# Mutating an antibody against a Desulfomonile tiedjei protein

The target is a putative transcriptional regulator from Desulfomonile tiedjei: MNEPTRTQYETGEETEDLTELFNEIKKLEFSREAEIFKALGHPVRLKIVYGLLKVGGCNVKNMQECLGLHQATVSQHLIHLKSRGIITSTRQGLEMIYSVTDVWAKCIVDNIEKKLKESQS

The starting antibody Fv: VH: EVQLVESGGGLVQPGGSLRLSCAASGFTFSSYSMNWVRQAPGKGLEWVANIKGIYGLQYYVDSVRGRFTISRDNAKNSLYLQMNSLRAEDTAVYYCARDLNPIGGGFSSAFEYWGQGTLVTVSS VL: DIQMTQSPSTLSASVGDRVTITCRASQSVFDFLAWYQQKPRKAPKLLIYKASTLQSGVPSRFSGSGSGTEFTLTISSLQPDDFATYYCQQDIVYPYTFGGGTKVEIK

This is the structural model for those sequences.
């Protein structure tokens, strides 16, 4: 597709600047980032990830008690998070322990907490 | 004053076992994740294992998974590393280290306090 | 695993010099990076965490900068007490990994 904006702008240096900007934007993928935001863009899943980071991991029963949710609801969200590589599960004894493994998820939650603490003062 | 004191190092043959201990004082032990970090003679630092203060979730570097077991006794303010099937490449000074932040604190896991280390030598 | 690469491996400097040590991560660790100082036969000492936050009791001549994949530890005016080995460490995900170290030597 040609760069039609060139004919709509004054000639000269400003037209060339916008063309380079648009070319840079077209190269961006954002695929993984968008999946992370979609997964964390649910209040329950955000609470799960926040809690797992705060305690370092836990089992489904502890998450149910903490969140006040039915097991089926918690399990659905865990499957959603795990299938996208945000959390992982490890067997320790008879329990399945979940923990956060995604670097983007940890960064996002860290920044959300900083904003929340600023608004609480 | 926060203190971490390792013990239990020594000379062991390949295939042998040792149990390292770390006595902690000066802080609420159960509130912090604890780590073992090792350093082979003349080499750099390598994180070995972590255990969380609540729920006891354990993490290991791949080279020790299945051979080493990290554990803790919060009533005794003690951290342990059970090392089985030892190899020559496990020879190192082993440090006990505490995470910077307690459970419920910030998300950085830098190591604020370190013990002085205990030497493990695996040699025929 | 996130690989951490330090450069240089060895650095010779005089008292009073500005010293810069570089750490590169194989993928973004955002600002989850720490710096340690280690002297022979002693445990490492935490200098900086979260890329740029100075640990309590660390002299202000130490500073950290960077984010993402490239980080710098700077000593603004090298002192005799600063001849040591320095390590970077990412603390965003397990396994936590260290750089190979930078030995700062006199002259």
């Amino acid at each position: 597709m040609n760069e039609p904006t060139r004919t709509q702008y004054e000639t000269g240096e400003e037209t060339e600047d916008l063309t380079e900007l648009f070319n840079e934007i077209k190269k961006l993928e954002f695929s993984r980032e968008a999946e992370i935001f979609k997964a964390l863009g649910h209040p329950v899943r955000l609470k799960i990830v926040y809690g797992l980071l705060k305690v370092g991991g836990c089992n489904v029963k502890n998450m149910q008690e903490c969140l006040g949710l039915h097991q089926a609801t918690v399990s659905q969200h865990l499957i959603h998070l795990k299938s996208r590589g945000i959390i992982t599960s490890t067997r320790q004894g008879l329990e399945m322990i979940y923990s956060v493994t995604d670097v983007w998820a940890k960064c996002i939650v860290d920044n959300i907490e900083k904003k929340l603490k600023e608004s609480q003062s | 004053e926060v203190q971490l004191v390792e013990s239990g190092g020594g000379l062991v043959q390949p295939g042998g076992s040792l149990r390292l201990s770390c006595a902690a004082s000066g802080f609420t032990f159960s509130s912090y994740s604890m780590n073992w970090v090792r350093q082979a003679p003349g080499k750099g630092l390598e994180w070995v294992a972590n255990i969380k203060g609540i729920y006891g979730l354990q993490y290991y570097v791949d080279s020790v998974r299945g051979r080493f077991t990290i554990s803790r006794d919060n009533a005794k303010n003690s951290l342990y590393l059970q090392m089985n099937s030892l190899r020559a490449e496990d020879t190192a000074v082993y440090y006990c280290a505490r995470d910077l932040n307690p459970i419920g604190g910030g998300f950085s896991s830098a190591f604020e306090y370190w013990g002085q280390g205990t030497l493990v030598t695996v040699s025929s | 695993d996130i690989q951490m690469t330090q450069s240089p491996s060895t650095l010779s400097a005089s008292v009073g010099d500005r010293v810069t040590i570089t750490c590169r991560a194989s993928q973004s660790v955002f600002d989850f990076l720490a710096w340690y100082q280690q002297k022979p036969r002693k445990a490492p000492k935490l200098l900086i965490y979260k890329a740029s936050t100075l640990q309590s009791g660390v002299p202000s001549r130490f500073s950290g900068s960077g984010s993402g994949t490239e980080f710098t530890l700077t000593i603004s005016s090298l002192q005799p007490d600063d001849f040591a080995t320095y390590y970077c460490q990412q603390d965003i995900v397990y396994p936590y990994t260290f750089g190979g170290g930078t030995k700062v030597e006199i002259k």

Every structure and binding outcome here is a computed prediction, not a measurement.

1. The first trial is H:Q58→T (H: and L: mark the antibody's heavy and light chains, each numbered sequentially; target residues have no prefix). This CDR-H2 glutamine hydrogen-bonds through its backbone to Q92. With the mutation, predicted binding appears unaffected. Threonine keeps the bond, which probably asks little of the side chain. The starting sequence remains the working design.

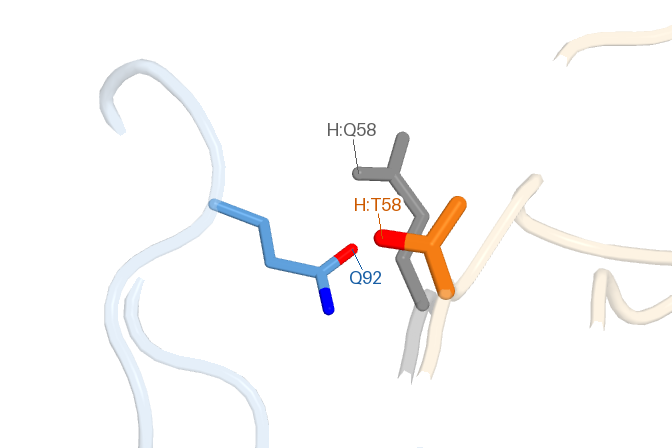
H:Q58→T beside Q92, with the old side chain gray, the new one orange and target residues blue. Throughout, dashed lines are the polar contacts of just the one model drawn; the description keeps to bonds found in a majority of the models.

2. Next is H:Y55→F/H:S109→E. The CDR-H2 tyrosine rests against V55, C58 and N62, while the CDR-H3 serine only grazes K106. Predicted binding goes up. Phenylalanine keeps the same neighbors, and glutamate forms a salt bridge with K106. The new charge pair is the likelier cause, though the trial does not separate the mutations. Both are carried forward.

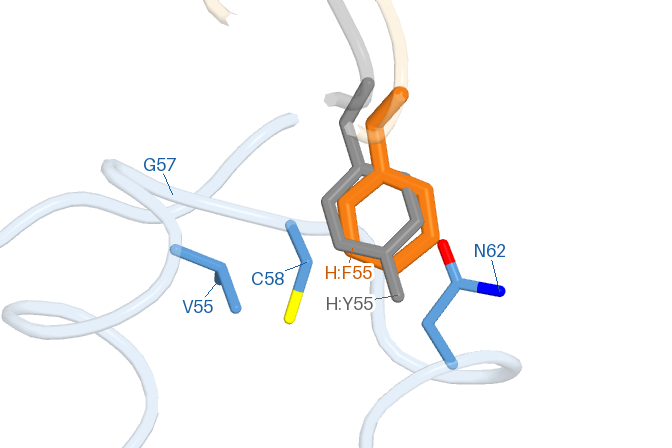
H:Y55→F with V55, G57, C58 and N62.

3. H:K52→E/L:V29→I changes a CDR-H2 lysine lying against G56 and a CDR-L1 valine with no consistent target contact. The pair greatly weakens predicted binding. No reliable complex emerges, so the charge reversal cannot be distinguished from the extra bulk in the light chain.

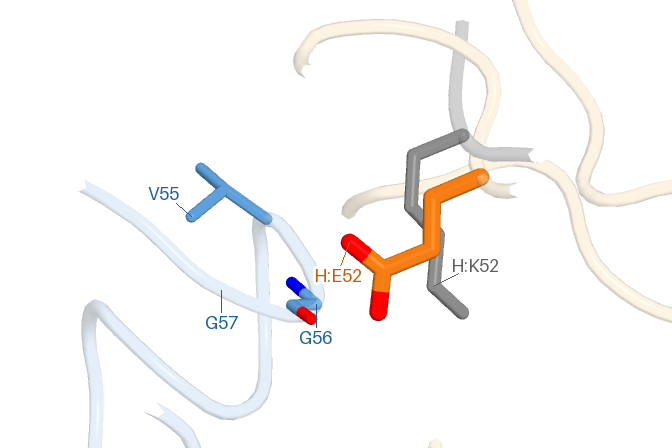
H:K52→E near V55, G56 and G57.

4. H:F107→Y adds a hydroxyl to the CDR-H3 ring nestled among Y50, L53, K54, V109, D110 and E113. The variant is expected to lose affinity. Tyrosine gains a hydrogen bond to E113 but gives up Y50 and L53. A polar tip may sit poorly in this partly hydrophobic site, even with a bonding partner.

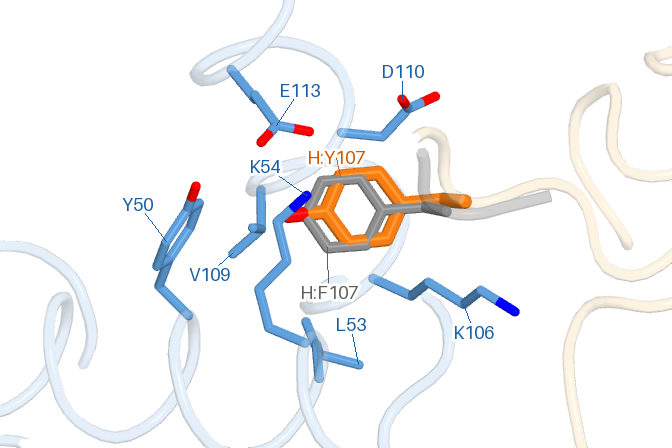
H:F107→Y among Y50, L53, K54, K106, V109, D110 and E113.

5. H:F55→Y/H:F107→L/L:I92→V alters the ring beside V55, C58 and N62, that same CDR-H3 phenylalanine, and a CDR-L3 isoleucine touching V103 and K106. Modelled binding seems level with the working design. Tyrosine keeps its neighbors, leucine contacts L53, K106, V109 and D110, and valine retains V103 and the backbone bond to K106. These conservative swaps appear tolerable together, but are not adopted.

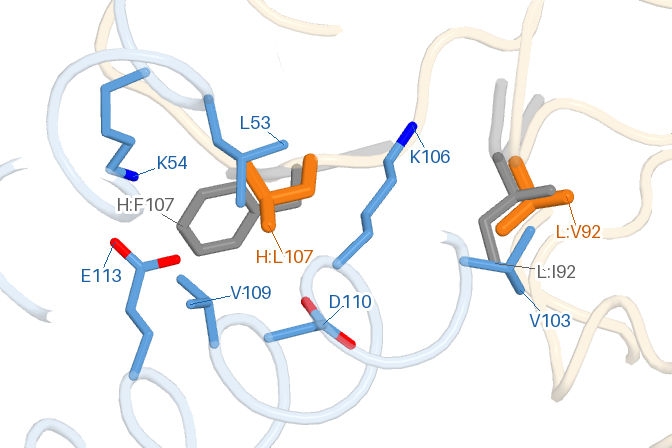
H:F107→L/L:I92→V near L53, V103, K106, V109 and D110.

6. L:F32→V/L:D91→E/L:Y96→F changes residues around K106. The CDR-L1 phenylalanine leans on K106 and D110, while in CDR-L3 the aspartate's backbone bonds to K106 and the tyrosine brushes it. With these mutations, predicted binding appears sharply diminished, and the complex cannot be placed reliably. Losing the ring against that helix could matter, but no single mutation can be blamed.

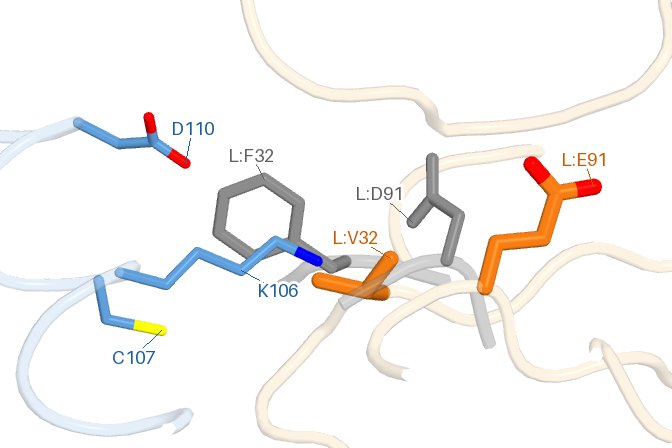
L:F32→V/L:D91→E near K106, C107 and D110.

7. H:F55→E/H:G104→F/L:F32→M replaces the rings facing V55, C58 and N62 and facing K106 and D110, plus a CDR-H3 glycine whose backbone bonds to K54. Predicted binding falls steeply, leaving no trustworthy arrangement. Removing aromatic surface and crowding a close backbone approach are both plausible causes.

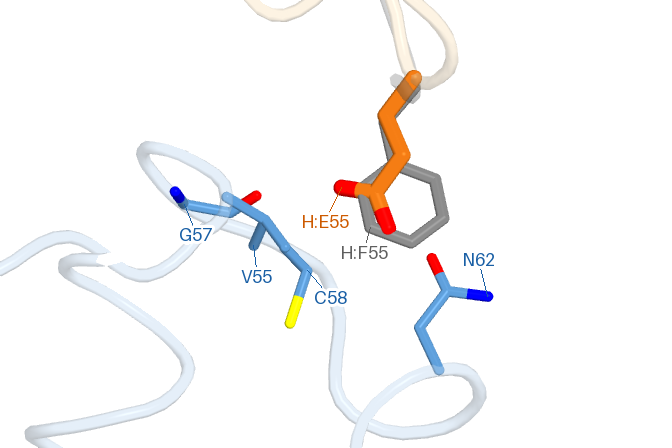
H:F55→E, laid onto the earlier design's pose, near V55, G57, C58 and N62.

8. H:L57→D puts an acid in place of a CDR-H2 leucine touching G57 and I97. It improves predicted binding. Aspartate settles against G56 and G57 and hydrogen-bonds to the G57 backbone. Glycines leave their backbone accessible, which probably suits a short polar side chain. The gain comes despite lost bonds from H:Y59 to G56 and from H:G104 to K54. The mutation joins the working design.

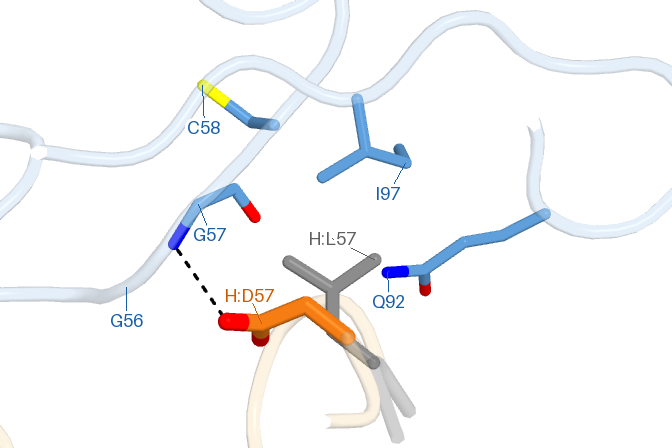
H:L57→D with G56, G57, C58, Q92 and I97.

9. H:F55→Y/L:V93→M/L:Y94→P revisits the ring by V55, C58 and N62 and changes CDR-L3, where the valine touches only V103 and the tyrosine has no steady partner. The variant is expected to gain affinity. Methionine reaches across V100, T101, V103 and K106, while proline makes no regular contact. The restored tyrosine keeps C58 and N62 but not V55, and H:K52 leaves G56. Methionine's reach is an appealing explanation, although proline may help by shaping the loop. All three are carried forward.

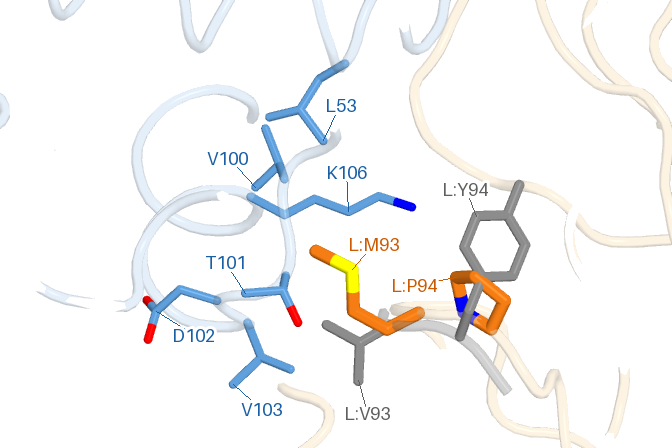
L:V93→M/L:Y94→P near L53, V100, T101, D102, V103 and K106.

10. H:F107→L now comes alone, removing the ring that spans Y50, L53, K54, V109, D110 and E113. Modelled binding seems level with the working design. Leucine contacts L53, K106, V109 and D110 and preserves the backbone bond to K106, while L:M93 picks up D102. Nonpolar bulk apparently matters more here than aromaticity. Phenylalanine stays.

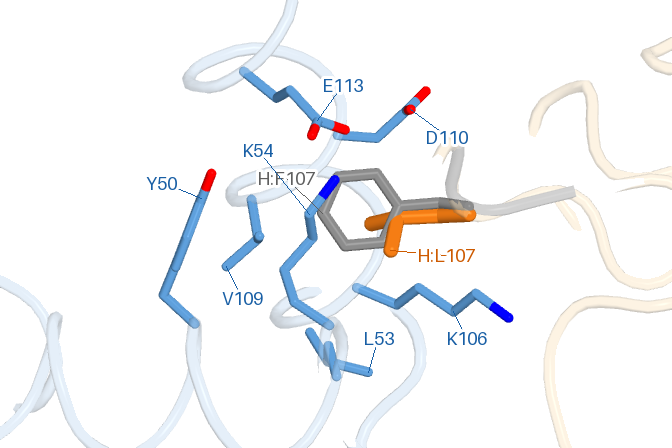
H:F107→L among Y50, L53, K54, K106, V109, D110 and E113.

11. H:Y55→L/H:F107→D/L:D91→S changes the tyrosine against C58 and N62, the phenylalanine by L53 and V109, and the aspartate whose backbone bonds to K106. Predicted binding appears greatly diminished, with no dependable complex. An acid in a hydrophobic site bordered by D110 and E113 is a natural suspect, though the other mutations may contribute.

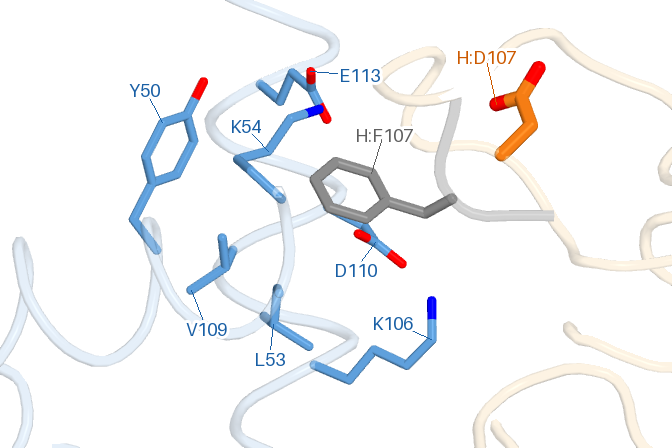
H:F107→D near Y50, L53, K54, K106, V109, D110 and E113.

12. H:Q58→L/H:G104→F swaps residues whose backbones bond to Q92 and K54, respectively. Predicted binding is far below the working design's. Both bonds disappear, with leucine merely skimming Q92 and phenylalanine skimming K117. H:I103's contact and H:I54's backbone bond with V55 also go, and new contacts at G56 and D102 do not compensate. A ring may not fit where glycine did, though its effect is not isolated.

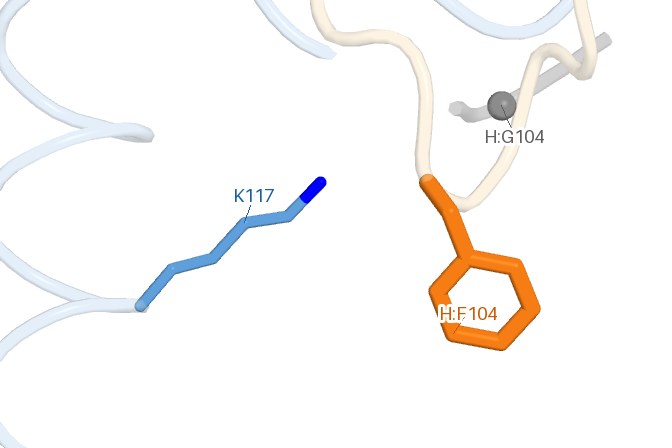
H:G104→F near K117, with the old binder laid onto the new pose.

13. H:D57→G/H:G105→H removes the aspartate bonded to G57 and enlarges a CDR-H3 glycine whose backbone bonds to K54. The pair weakens predicted binding. Both new residues make only glancing contact, and H:I54 lets go of V55. H:K52 and H:Y59 regain G56 and H:Y55 regains V55, but that apparently cannot offset the lost hydrogen bonds.

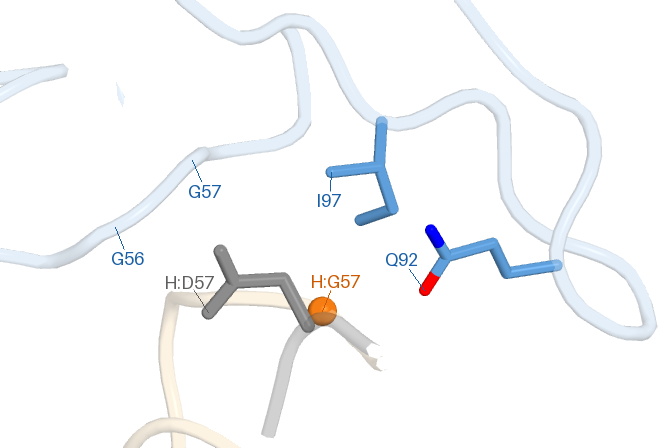
H:D57→G near G56, G57, Q92 and I97.

14. H:Y55→N/H:G105→Q/L:F30→V alters the tyrosine at C58 and N62, the same glycine at K54, and a CDR-L1 ring covering V103, W104 and C107. The variant is expected to lose much of its affinity. No credible binding arrangement is found, so the smaller replacements for the rings and the bulkier one for glycine all remain suspects.

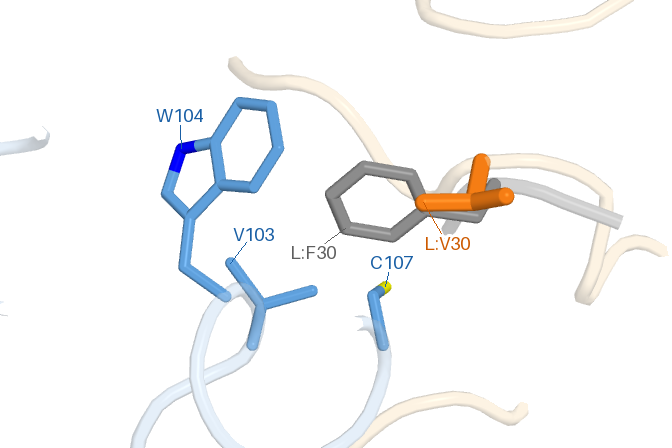
L:F30→V near V103, W104 and C107.

15. H:E109→W replaces the glutamate paired with K106. Modelled binding seems far lower than for the working design. Tryptophan lies against L53 and K106, but the salt bridge is gone, as is the bond from H:Q58 to Q92. This suggests that charge pairing is worth more here than added surface, and the large ring may also nudge the antibody out of position.

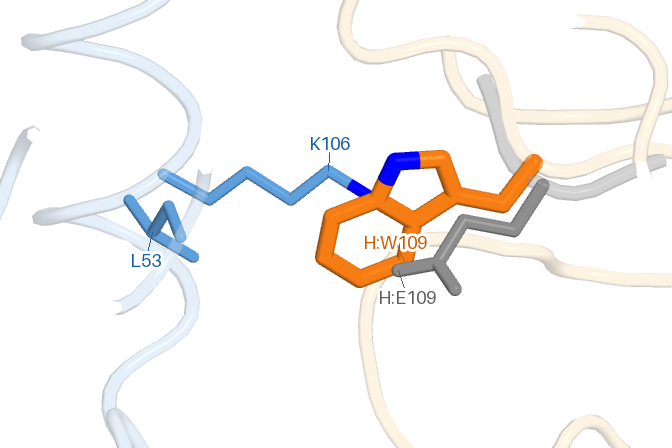
H:E109→W with L53 and K106.

16. L:Q27→A/L:F30→Q changes a CDR-L1 glutamine that just reaches V103 and the ring over V103, W104 and C107. With these mutations, predicted binding appears severely diminished, and the complex is unresolved. A polar residue over that hydrophobic patch is the likelier problem, since L:Q27 made so little contact.

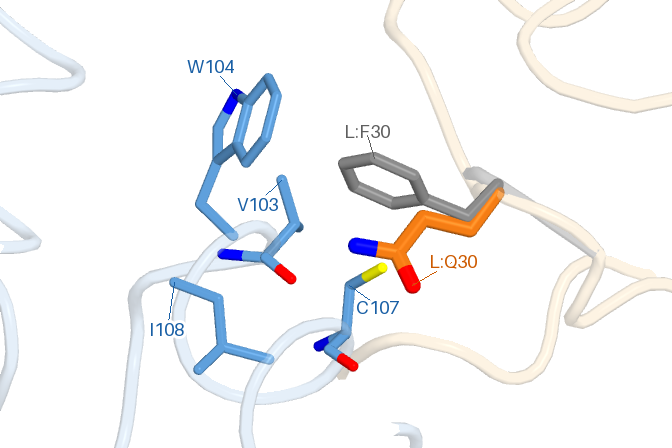
L:F30→Q, laid onto the earlier design's pose, near V103, W104, C107 and I108.

17. H:G53→S/H:F107→Y changes a CDR-H2 glycine brushing V55 and G56, along with the ring between Y50 and E113. Predicted binding goes down. Serine finds no stable contact, and tyrosine again bonds to E113 and loses Y50, though it keeps L53. H:Y55 gains V55, but H:I103's contact and H:I54's backbone bond there are lost. The result echoes trial 4, although serine may share responsibility.

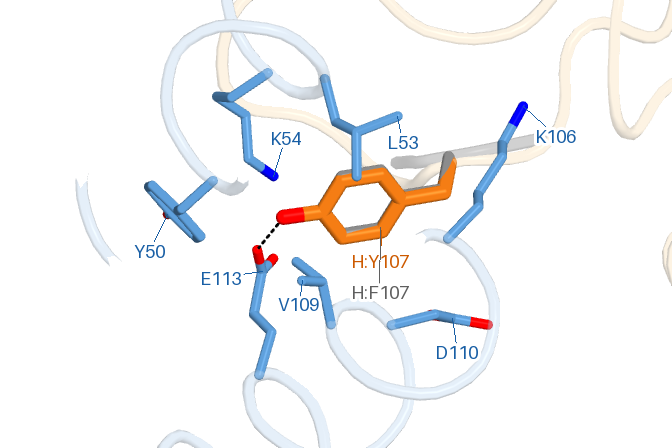
H:F107→Y among Y50, L53, K54, K106, V109, D110 and E113.

The best design is the one from trial 9, carrying H:L57→D/H:S109→E/L:V93→M/L:Y94→P. Its interface is modelled confidently, and it is predicted to bind far better than the start.

Its sequence: VH: EVQLVESGGGLVQPGGSLRLSCAASGFTFSSYSMNWVRQAPGKGLEWVANIKGIYGDQYYVDSVRGRFTISRDNAKNSLYLQMNSLRAEDTAVYYCARDLNPIGGGFSEAFEYWGQGTLVTVSS VL: DIQMTQSPSTLSASVGDRVTITCRASQSVFDFLAWYQQKPRKAPKLLIYKASTLQSGVPSRFSGSGSGTEFTLTISSLQPDDFATYYCQQDIMPPYTFGGGTKVEIK

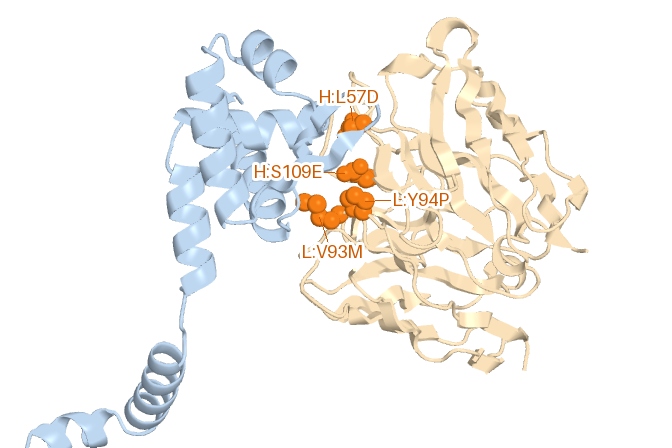
The final complex, with the target pale blue, the antibody pale orange and side chains that differ from the start as orange spheres.

For this target, the predictions favor a binder that surrounds K106, with an acid at H:109 to pair with it and backbone bonds from H:107, L:91 and L:92. The neighboring L53 and V109 site prefers phenylalanine or leucine at H:107. At K54 through G57, the favored approach is close backbone contact, using H:I54, glycines at H:104 and H:105, and a short polar aspartate at H:57.

The best models also keep aromatic rings at H:55 against C58 and N62, at L:30 over V103, W104 and C107, and at L:32 against K106 and D110, with L:M93 stretching toward V100 and T101 beside L:P94. Support for these residues and the glycines is less direct, because they were only changed alongside others.

The clearest things to avoid are tyrosine at H:107 and tryptophan in place of the H:109 acid. The predictions also caution against an acid at H:107, enlarging those CDR-H3 glycines or stripping away the CDR-L1 rings.